# Minibinder substitutions against a Sphingobacterium PepSY-like protein

A phenylalanine near the target's C-terminus, on a strand lined with both charged and hydrophobic side chains, lies against the third helix of an 80-residue minibinder. The target is a putative beta-lactamase-inhibitor-like PepSY-like domain-containing protein from Sphingobacterium, possibly a single domain of it. Every structure and binding outcome here is computed, and none is measured.

Target sequence: MNLKKIWIAMLIMLPYLATVRAADKPIPFSKLPQKAQQFFEAYFSHDDIVKISVDNPYFFGTEYEVVLKDGSKIEFASQGDWLEVKMKNKAVPLPVVPKNIMQYLKKSFPDTFVTSMKKKGLLYKVKISNALELEFSRQGKFLRFDD

Starting binder: DEEEDFSALEAEQLAMSQEERLADLPKMIRRFGKSVRKLRRLLAESKENGGKNAREVRQQKVVVRVQAAQIRMLIRIIRQ

The predicted pose of the binder on its target:
Amino acid sequence: MNLKKIWIAMLIMLPYLATVRAADKPIPFSKLPQKAQQFFEAYFSHDDIVKISVDNPYFFGTEYEVVLKDGSKIEFASQGDWLEVKMKNKAVPLPVVPKNIMQYLKKSFPDTFVTSMKKKGLLYKVKISNALELEFSRQGKFLRFDD
Amino acid sequence: DEEEDFSALEAEQLAMSQEERLADLPKMIRRFGKSVRKLRRLLAESKENGGKNAREVRQQKVVVRVQAAQIRMLIRIIRQ
Repeated sequence: MNLKKIWIAMLIMLPYLATVRAADKPIPFSKLPQKAQQFFEAYFSHDDIVKISVDNPYFFGTEYEVVLKDGSKIEFASQGDWLEVKMKNKAVPLPVVPKNIMQYLKKSFPDTFVTSMKKKGLLYKVKISNALELEFSRQGKFLRFDD
Repeated sequence: DEEEDFSALEAEQLAMSQEERLADLPKMIRRFGKSVRKLRRLLAESKENGGKNAREVRQQKVVVRVQAAQIRMLIRIIRQ
């Protein structure tokens, strides 16, 4: 196997990967994974739902997205675990945010609230109301400010 | 500072090779430089508006202080 030819083929394929993504398909709430349904019902209202969609990116597997009337959105993995909770000009529900992350934020930025929580690799990416982005470990320990 | 818990960042840095740490340091310095420039702008605005943006100044001072402490920690780790 020629590794150089593999790297060249990957570089040629990069523009095509951007265009291979399957189109979003609207689905009813009952087609969300059960875990996603339970999470949504615990923190959000059915009356706020504008759109629910499923996306099957070529390399990343099935993801689900719920869009709310105010522009907020929640994303779920194929098994129903939440991936991102993004609120438009309001707080992410407190139980979604790990307690030690809230403790750090209340100490360091007491007059702010969390507007976005995202799971990315081994990190939580957190956005607060003054537009700062912070990274925490999955155990909730502060790492850095991000841009 | 001594009161901040940087144990997760420290563990991340200790798990790196020395080459990786030296590559990471310029990124941290660039982020710090951006944060300092923003603080200078907010301070100049505070002088012009009689302190109306004091909350933003206070918040940006936290960012600058934390980043400076993290850079000092990385330099200590690099020195071994």

At the start, the binder's N-terminal loop and helix 1 meet target residues K141 to R144, and helix 2 reaches the target's D146 and D147. Helix 3 runs from the target's D111 across its F109, L132, F142 and F145. Each mutant is made from the running best, initially this design.

## The N-terminal loop, helix 1 and the aromatic patch

The first mutant combines E to H at position 4 with V to S at position 62. The binder's E4 grazes target Y104 and S108, and its V62 rests against target F109. The model says the pair greatly weakens the interface. Binder H4 settles on target Y104, but S62 has no lasting contact, and the binder's D5, F6 and A8 lose target K141, F142 and L143, respectively. A small polar serine probably covers an aromatic ring poorly, though either substitution could be responsible.

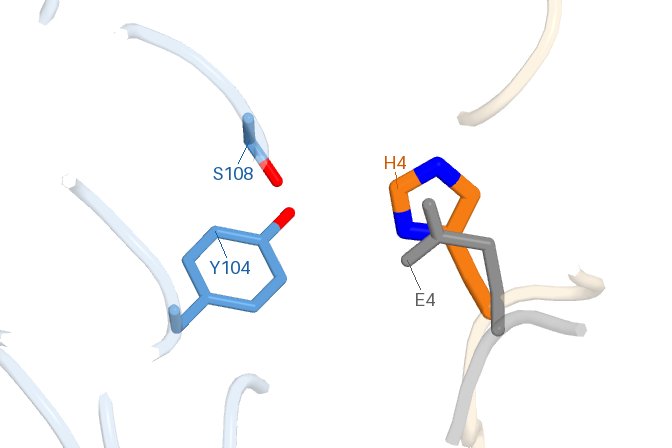
E to H at position 4, with the old side chain gray, the new one orange, and target Y104 and S108 blue. Dashes in these pictures mark polar contacts in a single prediction; the discussion ignores those that don't recur across predictions.

Next is E to N at position 12, where the binder's glutamate forms a salt bridge with target R144. Introducing it sharply lowers predicted affinity. The mutant cannot be placed reliably on the target. Asparagine is neutral and shorter than glutamate, so it plausibly lacks both the charge and the reach to hold the arginine.

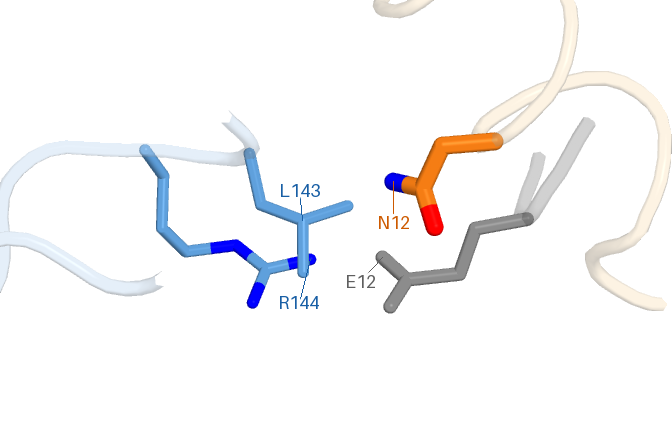
E to N at position 12, overlaid on the earlier pose beside target L143 and R144.

F to D at position 6 comes with V to I at position 66. Both original residues contact target F142, and the valine also meets target F145. This mutant is predicted to associate far less readily than the running best. No dependable pose emerges. A carboxylate is a poor partner for a phenyl ring, and isoleucine may crowd the patch, but the effects cannot be separated.

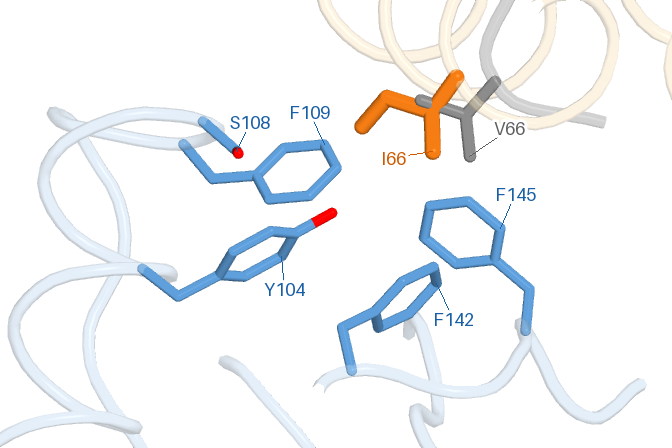
V to I at position 66 among target Y104, F109, F142 and F145.

## Polar contacts of helices 2 and 3

R to D at position 31 is paired with Q to P at position 70. Binder R31 forms a salt bridge with target D146 while sitting near the like charge of target R144, and binder Q70 hydrogen-bonds to the backbone of target L143. Built from the running best, this mutant is modelled as much the weaker binder. Its placement is uncertain. Proline could distort helix 3 and cannot donate a hydrogen bond, while the new aspartate may repel target D146.

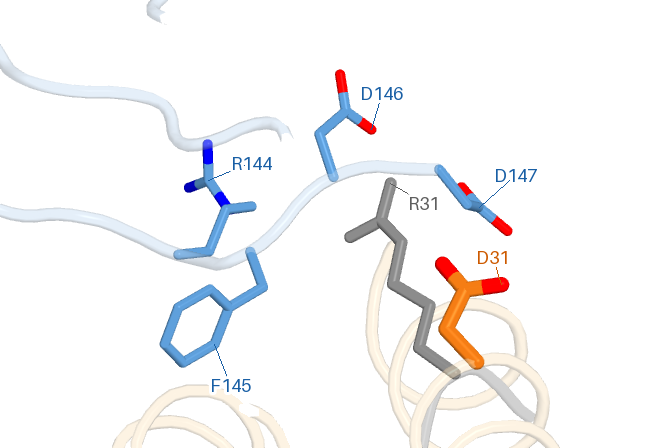
R to D at position 31, overlaid on the earlier pose near target R144, F145, D146 and D147.

R to Q at position 55 and R to L at position 58 replace two binder arginines that form salt bridges with target D111, the first also packing against it. Should the binder carry both, its affinity is expected to fall steeply. The model finds no convincing arrangement, likely because neither replacement offers the aspartate a positive charge. Whether one arginine would suffice is untested.

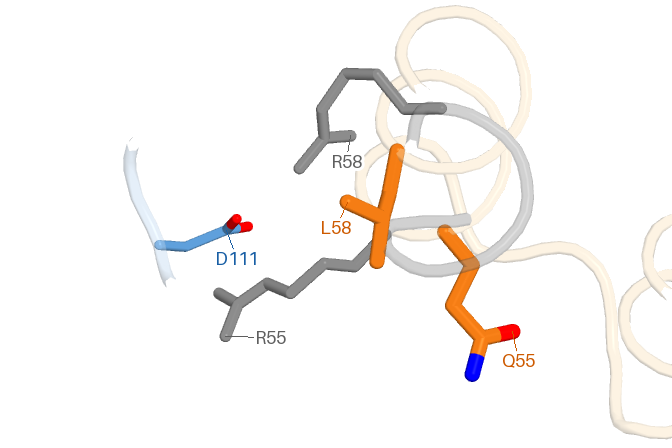
R to Q at position 55 and R to L at position 58, overlaid on the earlier pose at target D111.

## Around the target's C-terminal strand

A to S at position 8 adds a hydroxyl to a binder residue nestled against target K141 and L143. The model says this greatly weakens the interface. Serine only skims target K141, F142 and L143, and binder F6 loses its packing with target F142. The spot seems to suit a small nonpolar group, perhaps because a hydroxyl is costly to bury without a partner.

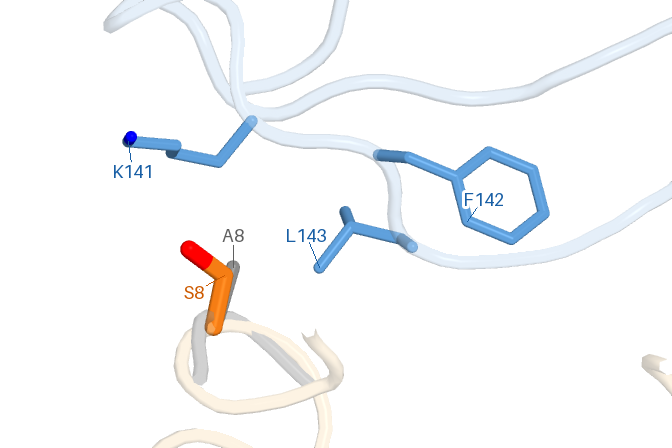
A to S at position 8 beside target K141, F142 and L143.

E to F at position 3 changes a binder loop residue that only brushes target K107. Introducing it lowers computed affinity by a wide margin. No reliable pose results, and the faint original contact does not explain so large a loss.

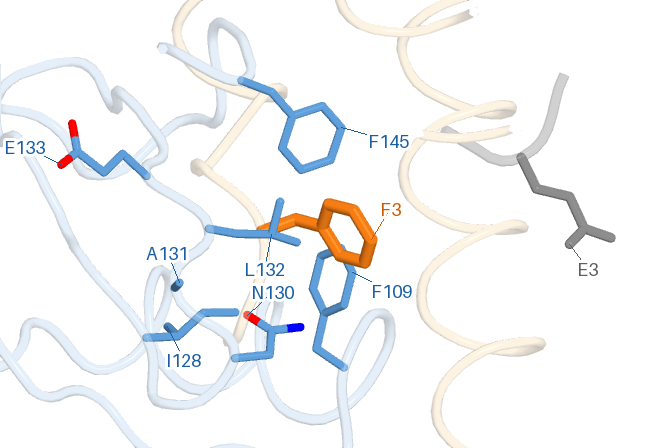
E to F at position 3, overlaid on the earlier pose, with target residues including F109, N130, L132 and F145.

F to P at position 6 removes the binder ring that leans on target F142. The mutant is predicted to associate much less readily than the running best. Its position on the target is unresolved. Proline also restricts the loop, but the simplest reading of both proline and aspartate here is that the aromatic contact matters.

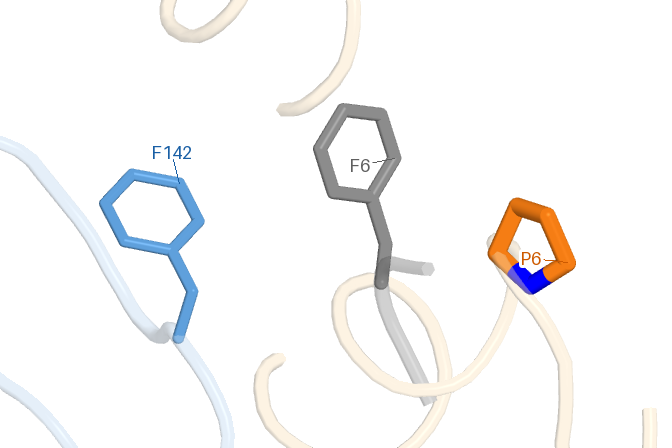
F to P at position 6, overlaid on the earlier pose at target F142.

A to I at position 8 accompanies Q to W at position 70. The alanine touches target K141 and L143, and the glutamine bonds to that leucine's backbone. The resulting mutant is, by prediction, a far weaker binder than the running best. It has no trustworthy pose. Either larger side chain might crowd the strand, and tryptophan is unlikely to reproduce the glutamine's hydrogen bond.

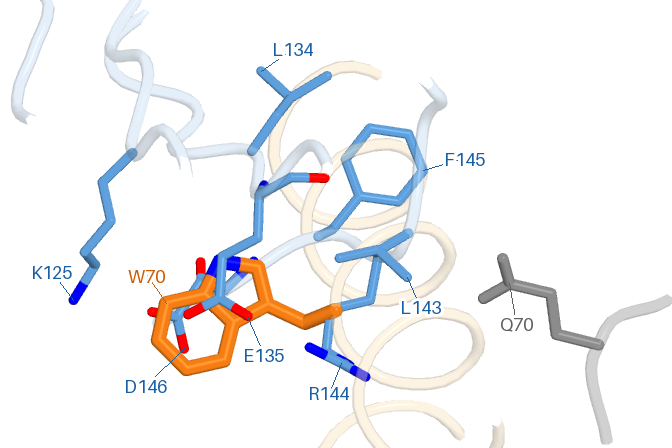
Q to W at position 70, overlaid on the earlier pose, with target residues including L134, L143, R144 and F145.

E to Q at position 12 neutralizes the binder's salt-bridge partner for target R144 while keeping its length. Should the binder carry it, affinity is expected to fall. Glutamine still hydrogen-bonds to the arginine, though binder A8 slips off target L143. The loss is milder than with asparagine, suggesting that reach and charge both contribute.

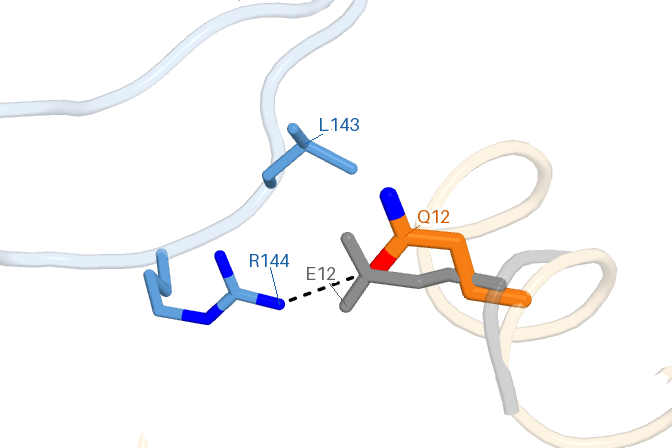
E to Q at position 12 beside target L143 and R144.

L to W at position 9 is combined with Q to D at position 59. Binder L9 lightly touches target F142, L143 and R144, while binder Q59 lies against target F109 and N130 and hydrogen-bonds to the latter. The model says the pair strengthens the interface, and both substitutions carry forward in the new running best.

Binder W9 packs against target L143, a contact that binder E12 also gains and A8 loses. Binder D59 keeps the packing with target F109 and the hydrogen bond to target N130. The broad indole may cover the leucine more fully, but neither substitution is tested alone.

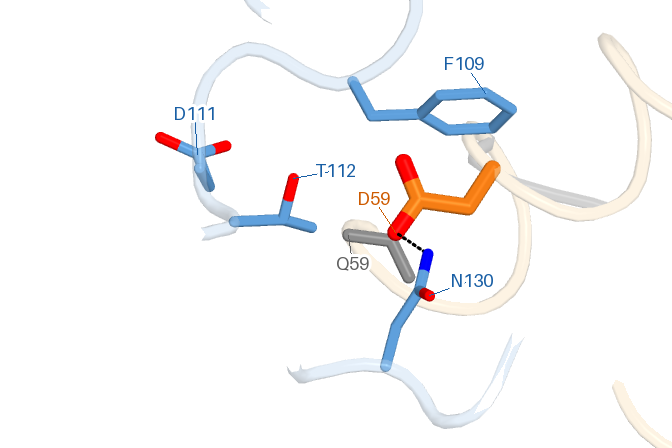
Q to D at position 59 among target F109, D111, T112 and N130.

D to W at position 5 and E to W at position 12 replace the binder's salt-bridge partners for target K141 and R144, respectively; the glutamate also contacts target L143. Introducing both lowers predicted affinity severely. Binder W5 lies on target Y104 and binder W12 on target L143, but both bridges vanish and binder F6 leaves target F142. Binder D1 gains a salt bridge to target K107, and binder W9 a hydrogen bond to the backbone of target L143. These additions apparently cannot repay the losses along the strand.

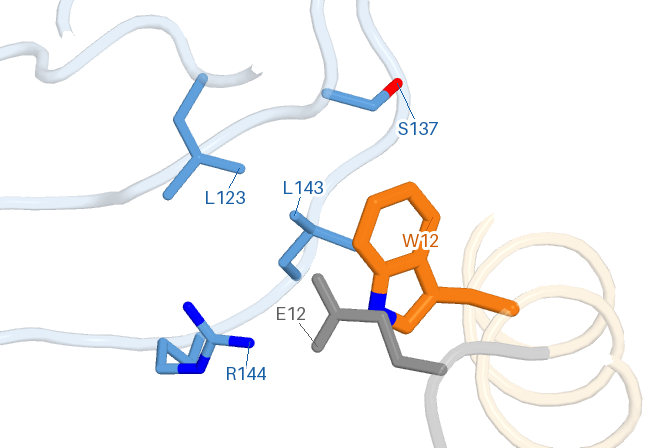
E to W at position 12 with target L123, S137, L143 and R144.

E to V at position 4 comes with E to D at position 12. Binder E4 grazes target Y104, while binder E12 contacts target L143 and pairs with target R144. This mutant is predicted to associate less readily than the running best. The valine packs against target Y104 and F142, but the aspartate hardly reaches the leucine or arginine. Charge without length seems insufficient at position 12, although the valine's share is unknown.

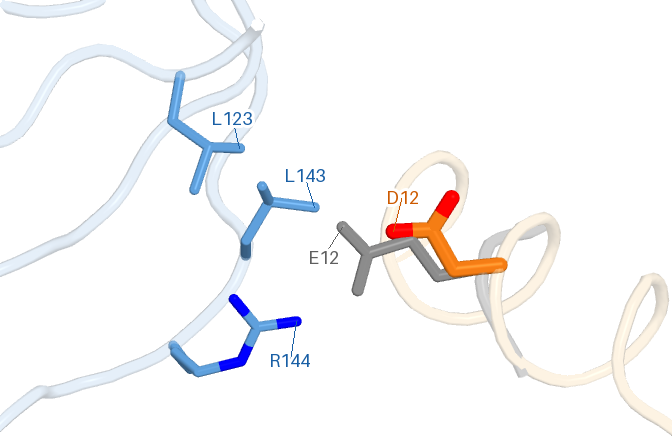
E to D at position 12 near target L123, L143 and R144.

## Helix 3 over target F145

Q to E at position 67 and Q to E at position 70 add two acids to helix 3. In the running best, Q67 has no persistent contact, and Q70 bonds to the backbone of target L143. The mutant built from it is computed to be much the weaker binder.

Binder E67 only skims target F145, and binder E70 skims target F142 to R144 without the hydrogen bond. Binder E12 loses target L143, while binder E2 gains a salt bridge to target K107. Charged glutamate cannot donate to a backbone carbonyl as glutamine can, and the target's nearby aspartates may also repel the added acids.

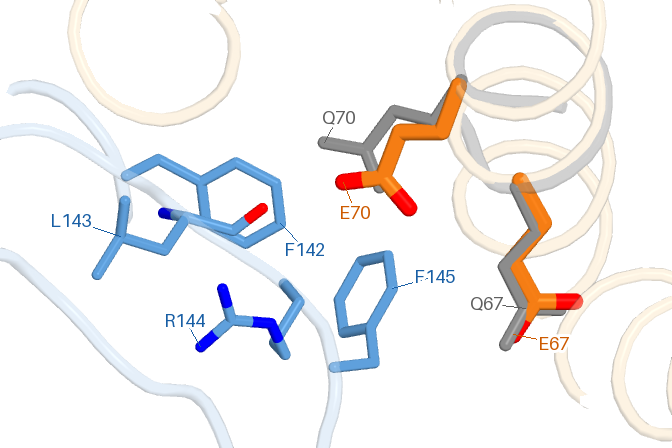
Q to E at positions 67 and 70 along target F142, L143, R144 and F145.

Q to K at position 67 puts a positive charge on that same unengaged binder position. Should the binder carry it, affinity is expected to rise, and the lysine joins the running best. It packs against target F145 and forms a salt bridge with target D147. Lysine probably suits this spot because its methylene chain can lie on the ring while its amine reaches the acid.

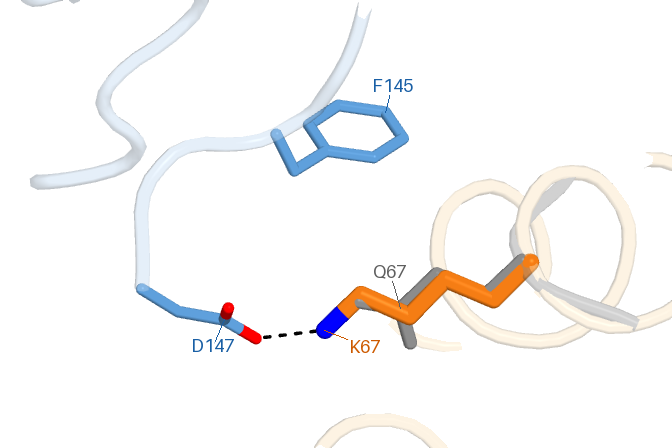
Q to K at position 67 with target F145 and D147.

V to A at position 63 trims a binder side chain that contacts target L132 and F145. The model says this greatly weakens the interface. Alanine keeps the phenylalanine but loses the leucine, binder K67 comes off target F145, and binder D5 loses its bridge to target K141. Valine's extra methyl groups likely fill a hydrophobic space and help seat the helix.

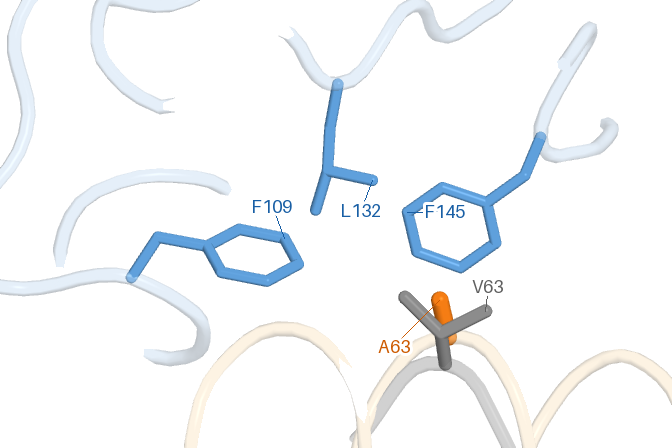
V to A at position 63 among target F109, L132 and F145.

## The whole interface

The best design overall carries L to W at position 9, Q to D at position 59 and Q to K at position 67. It is predicted to bind far better than the start, with a confidently modelled interface.

Final binder: DEEEDFSAWEAEQLAMSQEERLADLPKMIRRFGKSVRKLRRLLAESKENGGKNAREVRDQKVVVRVKAAQIRMLIRIIRQ

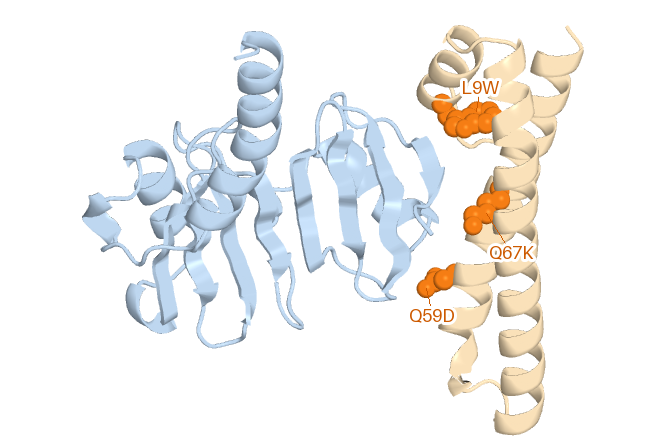
The final complex, with the target pale blue, the binder pale orange, and side chains that differ from the start as orange spheres.

The predictions favor hydrophobic cover for the target's F109, L132, F142 and F145, supplied by the binder's aromatic F6 and its valines at 62, 63 and 66. Single substitutions support F6 and V63, while the evidence for the other two valines comes from paired changes. Along target K141 and L143, the favored binder has a small nonpolar A8, a broad W9 and an amide at 70 for the backbone hydrogen bond. Its W9 is supported only together with D59, which bonds to target N130.

Around this patch, the predictions favor complementary charges with enough reach: binder E12 for target R144, binder K67 for target D147 and, on paired evidence, binder D5 for target K141 and binder R55 and R58 for target D111. They disfavor shortening or neutralizing the binder's E12, shrinking V63, placing serine at 8, removing the ring at 6 and, for unclear reasons, placing phenylalanine at 3. Every paired change that replaces binder Q70 also fares poorly, as does trading the salt bridges at 5 and 12 for aromatic bulk.